Fitting a helical minibinder to a Pseudonocardia sulfurtransferase

This site on a rhodanese-related sulfurtransferase from Pseudonocardia posed an awkward chemical problem. It was rich in arginines, its loops offered serine hydroxyls and backbone polar groups, and its nonpolar surface came in small patches. A binder had to cover those patches without stranding the polar groups between them.

Target sequence: MLNARATLLSPAEAAELVARDEAYLIDIRGAAAREEHGVVPAATVVDRNRLDRTFGRDSAERLDVAADPAKRVIVFCSSERGSGPVAERIARLGYPNVSHIEGGFAGWRAAELPTDAP

Starting binder, 65 residues: QEEEEVELLIQFYDRLEQRFDSRFRQYYLRSNGGNPIAMDIMYLEFYEEMDKEFDKELERIRRAR

The two are predicted to dock like this:
């Protein structure tokens, strides 16, 4: 039985946690989405099709954003429908503090939070 | 089985995102950039439509045998 219902944060809540260095921000959108709509400069890009490589506890390819499994990881996609399953997968890989963003990148941009244009 | 569902949803959203980003790009190119505020509103509306399509697929997967 899965209890991995990742916390859904507003874009403003997520931005504040990242600005305070209390969470890592992860962009799991495909390359086409980043090329079309821009990026969040504070975010690390992670391939949502290779989560085991990035987050796996035994992975030689594990990234710095996954080094401390207790630190909050905030993922976002083009919408929360995309980030929900990814957040659940990351939680199952041993990360108890995974969140994602209400409205995804579109919500982040609509909240006028920092982005770099394509 | 839930792990398999999660993987299917990730893969489905990947394709759905690509298709909707392609639709948005075609509109953007035809409008030669457009009004930035109107583009942000349309972007949100595009992803609301995409999310409805995702929800339909989720229901279909959960009913499948």
């Amino acid at each position: 039985m899965l209890n991995a219902r990742a916390t859904l944060l507003s874009p403003a809540e997520a931005a504040e946690l990242v600005a305070r260095d209390e969470a890592y921000l992860i962009d799991i959108r495909g390359a086409a989405a980043r090329e079309e709509h821009g990026v969040v400069p504070a975010a690390t890009v992670v391939d949502r099709n290779r989560l085991d490589r990035t987050f796996g506890r035994d992975s030689a390819e594990r990234l710095d954003v996954a080094a401390d499994p207790a630190k909050r990881v905030i993922v976002f996609c083009s919408s929360e429908r995309g980030s929900g399953p990814v957040a659940e997968r990351i939680a199952r890989l041993g990360y108890p503090n995974v969140s994602h963003i209400e409205g995804g990148f579109a919500g982040w941009r609509a909240a006028e939070l920092p982005t770099d244009a394509p | 089985q839930e792990e398999e569902e999660v993987e299917l949803l990730i893969q489905f959203y990947d394709r759905l995102e690509q298709r909707f980003d392609s639709r948005f790009r075609q509109y953007y190119l035809r409008s030669n950039g457009g009004n930035p505020i109107a583009m942000d509103i349309m972007y949100l509306e595009f992803y609301e439509e995409m999310d409805k399509e995702f929800d339909k697929e989720l229901e279909r997967i959960r009913r499948a045998r």

Every structure here was computed and every binding outcome inferred from those models, with nothing measured.

Step 1 tried E17R in the binder's first helix, and the sequence containing it was predicted to bind far more loosely than the start. E17 had formed a salt bridge with target R48, hydrogen bonded to S78 and the G30 backbone, and rested against R29 and A33. The variant had no reliable pose, plausibly because it put a positive charge beside two target arginines.

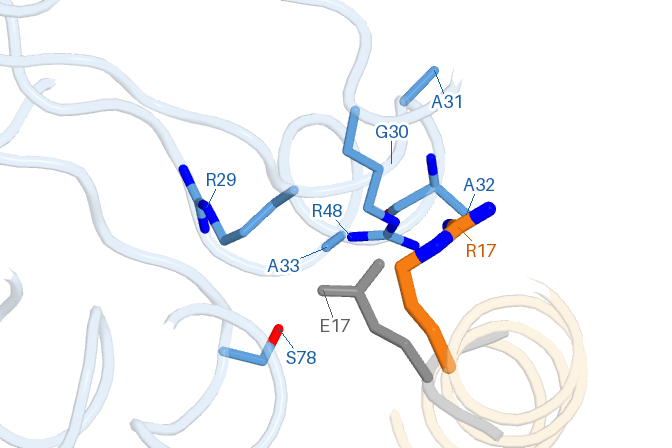
E17R overlaid on the earlier pose near target R29, G30, R48 and S78, with the old side chain gray, the new one orange and target residues blue. The close-ups each come from a single predicted structure, whose polar contacts are dashed; the discussion ignores those that don't recur across predictions.

Step 2 combined Y43V and D51E in the second helix, which greatly weakened the predicted association relative to the start. Y43 had covered target H37, F105 and A106, while D51 hydrogen bonded to S79 and touched R81. No dependable complex emerged, and either the lost ring or the longer acid could have been responsible.

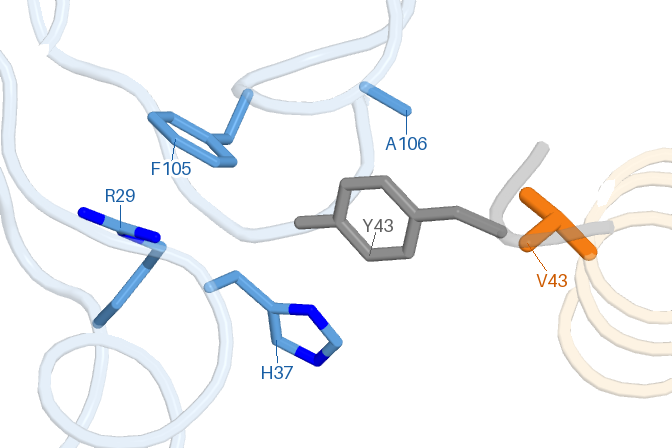
Y43V beside target H37, F105 and A106.

Step 3, D14E in the first helix, made predicted binding stronger and gave the new current lead. Both acids lay against target R48 and hydrogen bonded to N49, but glutamate lost the salt bridge to R48. The extra methylene may have allowed a more comfortable fit, though the contacts alone did not explain the gain.

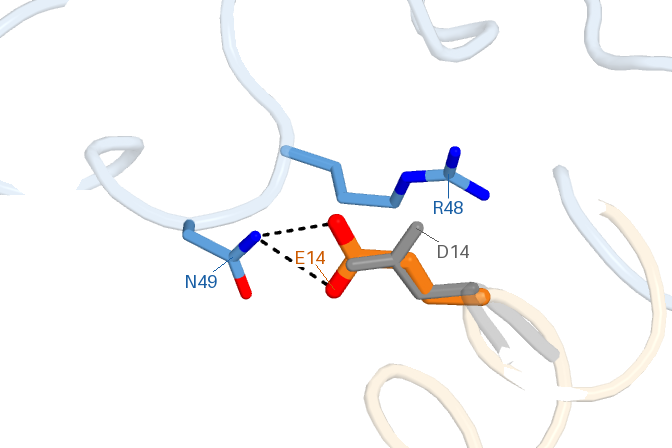
D14E beside target R48 and N49.

In step 4, with V6I and Y47T included, the binder was expected to outbind the current lead, and both replacements were carried forward. V6 had touched target P85 and E88, and the larger isoleucine also reached L2, R89 and R92. T47 gave up tyrosine's packing and hydrogen bond with target S78 and sat against A106, while binder E17 stopped packing on S78. Broader coverage by I6 was an appealing explanation, but neither replacement was tested alone.

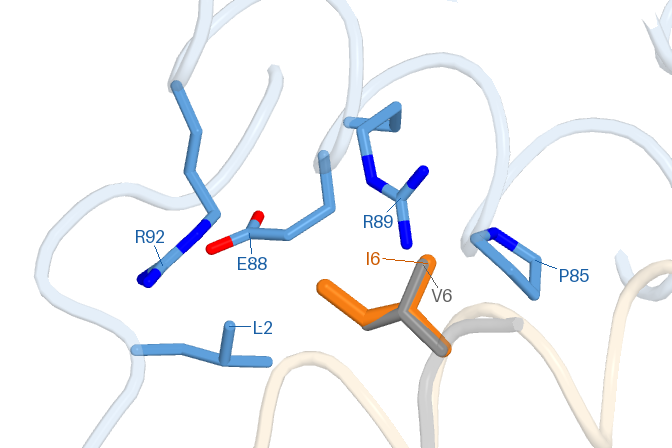
V6I among target L2, P85, E88, R89 and R92.

Step 5 introduced E7Q and E17Q, and this sequence bound more loosely in the prediction. Binder E7 exchanged its salt bridge with target R89 for a hydrogen bond. Q17 hydrogen bonded to target R48 and S78 but lost the salt bridge, the G30 backbone bond and the packing on R29 and A33. Together with step 1, this suggested that position 17 needed its negative charge, although E7Q may have contributed.

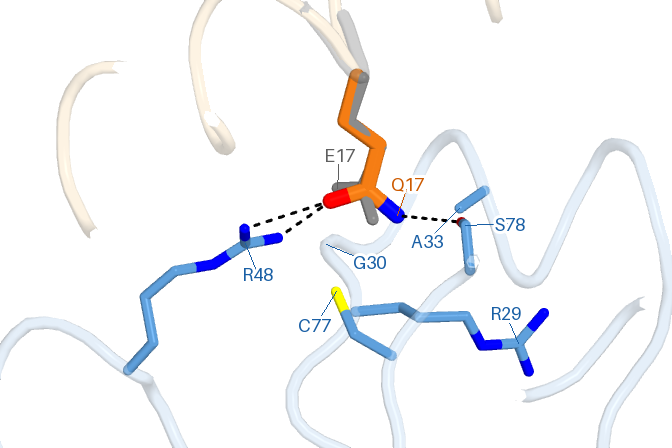
E17Q near target R29, G30, A33, R48 and S78.

Step 6 paired Y13H with D21G, both in the first helix, and sharply weakened the modelled association. Y13 had lain against target C77, S78, R81 and G82, hydrogen bonding to both the side chain and backbone of S79. D21 had touched target A33 and bonded to H37. The variant could not be placed with confidence. Histidine lacks tyrosine's reach and glycine tends to destabilize helices, so both were suspects.

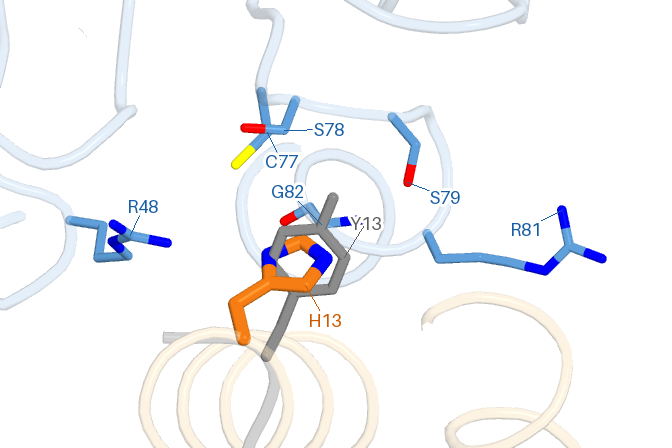
Y13H overlaid on the earlier pose near target C77, S78, S79, R81 and G82.

Step 7, I10A with D51Q, made computed binding much weaker. Binder I10 had filled the space by target R48, P85 and V86, and D51 had a hydrogen bond to S79 and a salt bridge to R81. With hydrophobic bulk and a charge removed together, no trustworthy pose remained and the blame could not be divided.

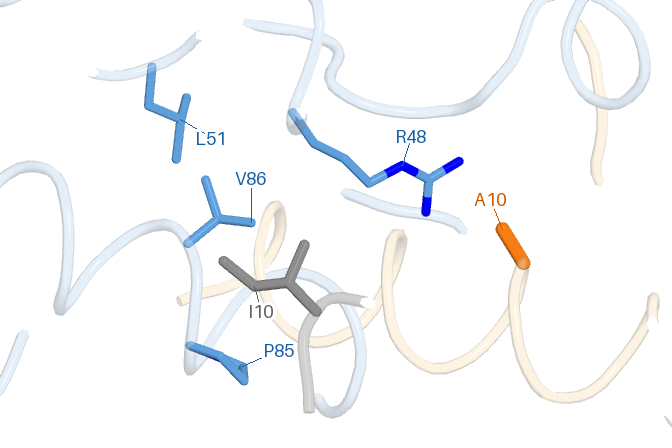
I10A overlaid on the earlier pose near target R48, P85 and V86.

With I10Q alone in step 8, the binder was predicted to underperform the current lead. Glutamine hydrogen bonded to target R89 and the R48 backbone and packed against V86 and R89, but it left P85. Binder L9 also lost touch with P85, and E17 with R29. New hydrogen bonds apparently could not repay the loss of nonpolar cover over the proline.

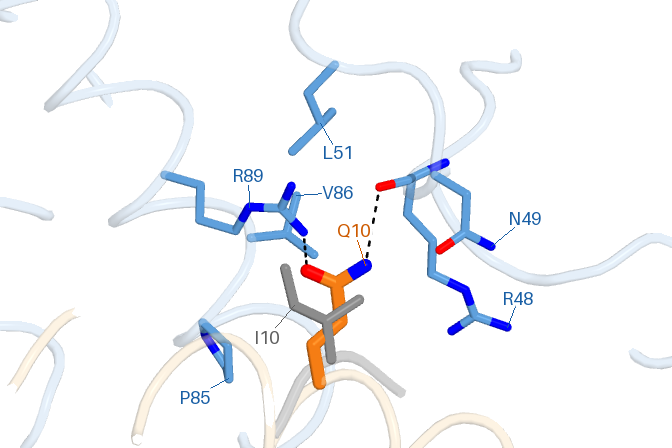
I10Q among target R48, P85, V86 and R89.

In step 9, the sequence containing Y13A and D55I was modelled as binding far more loosely. Alanine removed the ring and hydroxyl that had engaged the target's C77 to G82 stretch, and isoleucine removed the second helix's D55 salt bridge to target R81. The model found no convincing pose, and either loss might have mattered.

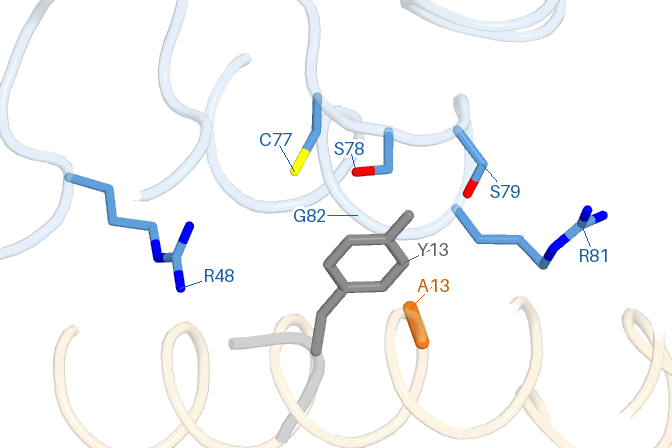
Y13A beside target C77, S78, S79, R81 and G82.

Step 10 brought E3L and E7W near the binder's N-terminus and did not appreciably alter the predicted association, so neither was kept. Salt bridges to target R92 and R89 gave way to L3 lying against R89 and W7 against N49, while binder I6 lost its contact with R89. Either those bridges were worth little, as exposed ones often are, or the new packing offset them.

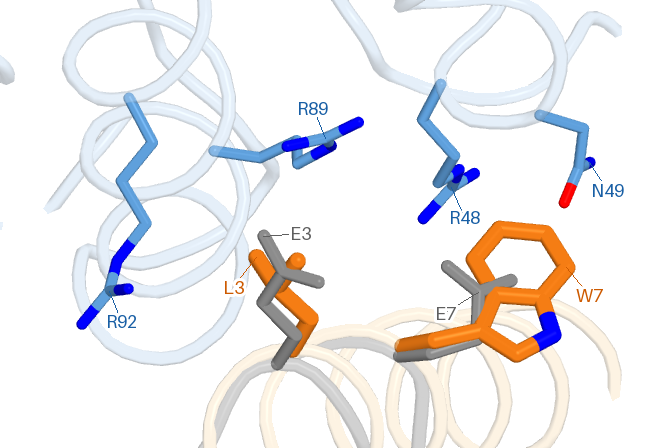
E3L and E7W near target N49, R89 and R92.

Step 11, E3A with F54R, made predicted binding much weaker and left no reliable complex. E3 had paired with target R92, and F54, in the second helix, had leaned on target R81. Since step 10 had tolerated losing the E3 bridge, repulsion between the new arginine and R81 seemed the likelier cause, though it was not isolated.

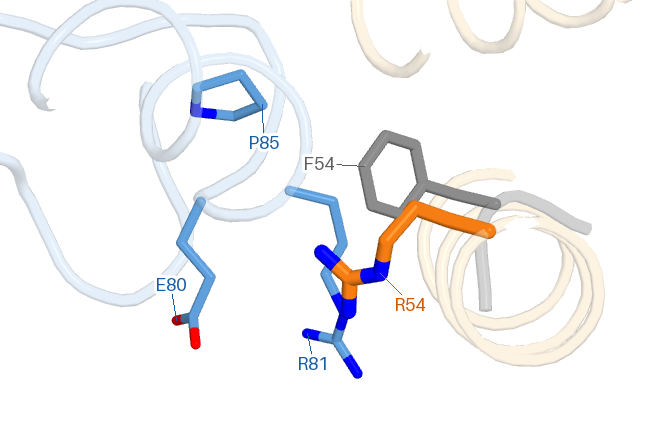
F54R overlaid on the earlier pose near target E80, R81 and P85.

With D21N in step 12, the binder was expected to track the current lead closely, and the replacement was not retained. Asparagine kept the hydrogen bond to target H37, added one to the A32 backbone, and shifted its packing from A33 to A32 and E36. This position apparently did not need a charge.

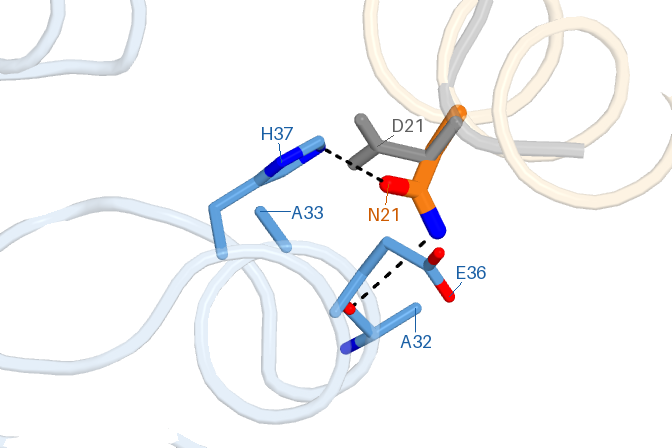
D21N among target A32, A33, E36 and H37.

Step 13 tested E2Q and L9I, a sequence predicted to bind more loosely. Binder E2 had only grazed target L2, whereas Q2 hydrogen bonded to R92, and I9 touched P85 as leucine had. The losses lay farther along the helix, where Y13 stopped packing on target S78 and E17 lost R29 and the G30 backbone bond. Beta-branching at position 9 might have nudged the helix, but the pair could not be separated.

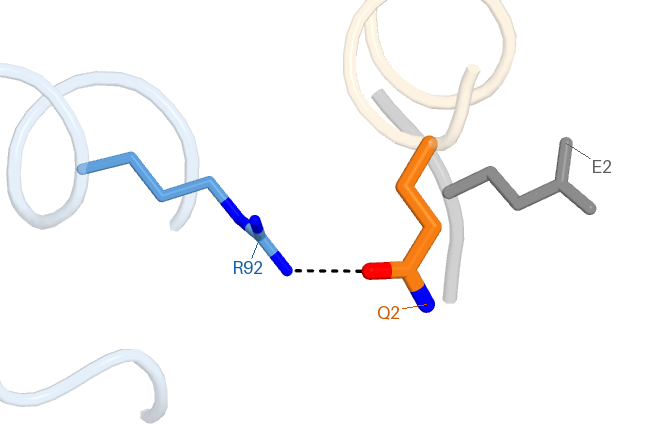
E2Q beside target R92.

Step 14 combined E3D and F24Y, which left the computed association about the same, so the current lead stayed. The shorter acid still paired with target R92. Y24, late in the first helix, kept phenylalanine's contact with target H37 but not with E36, and binder F54 gained a contact with P85. Both replacements largely preserved the local chemistry.

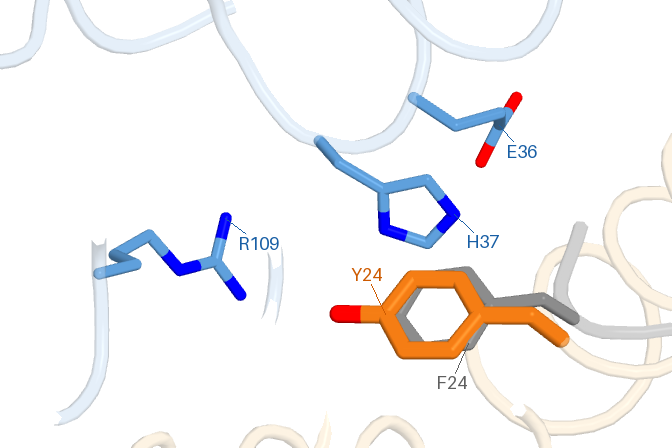
F24Y near target E36, H37 and R109.

Step 15, D21V with F24Y, made predicted binding stronger, and both joined the current lead. Valine gave up the hydrogen bond to target H37 and settled against A32, A33 and E36, while Y24 lay on H37. Binder F20 gained contacts with target H37 and S78, and T47 with S79. In exchange, binder Y13 lost S78, Y43 lost F105 and D51 lost its salt bridge to R81. A nonpolar side chain facing two alanines made chemical sense, and step 14 pointed toward valine as the cause, but D21V was never tried alone.

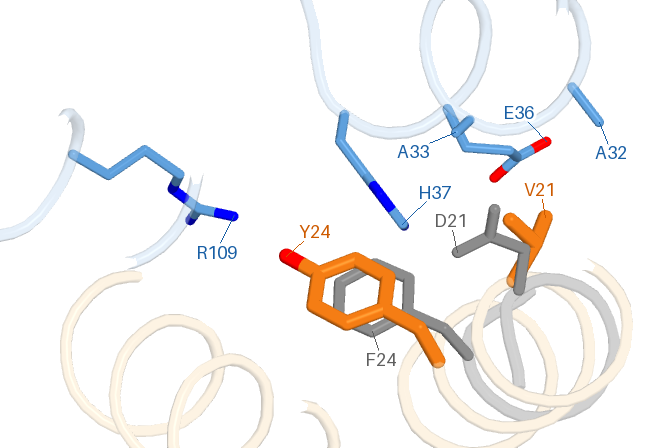
D21V and F24Y near target A32, A33, E36 and H37.

With R23K and E59A in step 16, the binder was predicted to stay roughly level with the current lead, and neither was adopted. These positions, one on each helix, made no persistent contact with the target before or after.

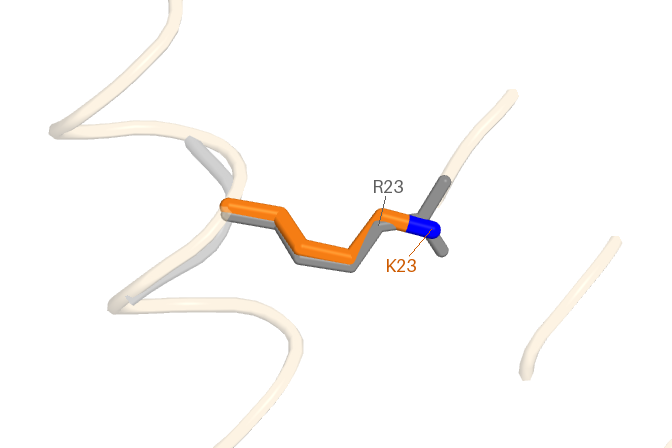
R23K, with no target residue close enough to draw.

In step 17, the sequence containing only Y13A as a new replacement was predicted to bind far more loosely, with no credible pose. Tyrosine had rested on target C77, R81 and G82 and hydrogen bonded to S79. Losing it was enough by itself, which could also account for step 9 and fitted step 6.

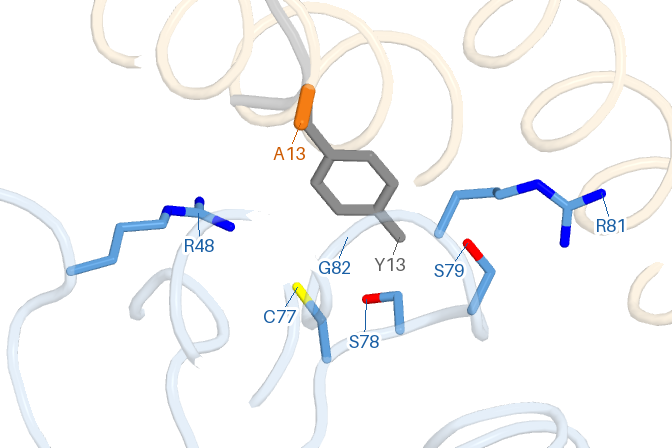
Y13A overlaid on the earlier pose near target C77, S79, R81 and G82.

The best design overall came from step 15 and carried V6I, D14E, D21V, F24Y and Y47T. It was predicted to bind far better than the start, with a confidently modelled interface.

Final binder: QEEEEIELLIQFYERLEQRFVSRYRQYYLRSNGGNPIAMDIMYLEFTEEMDKEFDKELERIRRAR

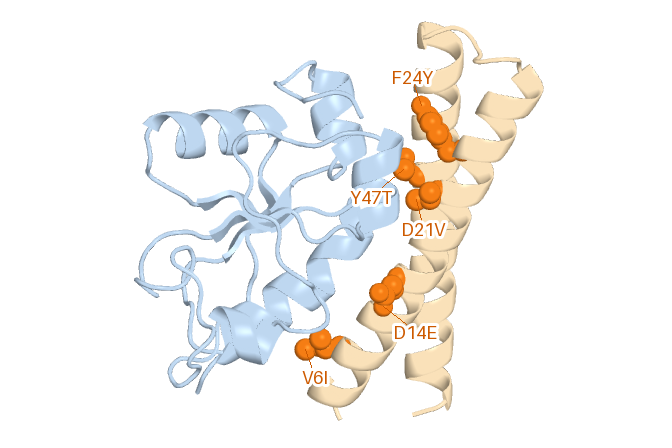
The final complex, with the target pale blue, the binder pale orange and side chains that differ from the start as orange spheres.

The predictions favored a first helix anchored by tyrosine at binder position 13, against the target's C77 to G82 stretch, and glutamate at 17, beside target R29 and R48. They favored isoleucine at 10 over target P85 and V86, and glutamate over aspartate at 14. Paired replacements gave less certain support for I6, L9, T47 and V21 with Y24, and for keeping Y43, D51 and F54 on the second helix. Positions 3, 7, 23 and 59 looked more forgiving. The things to avoid were shrinking Y13, making position 10 polar, and placing positive charge at 17 or, probably, at 54, where the target already presented arginines.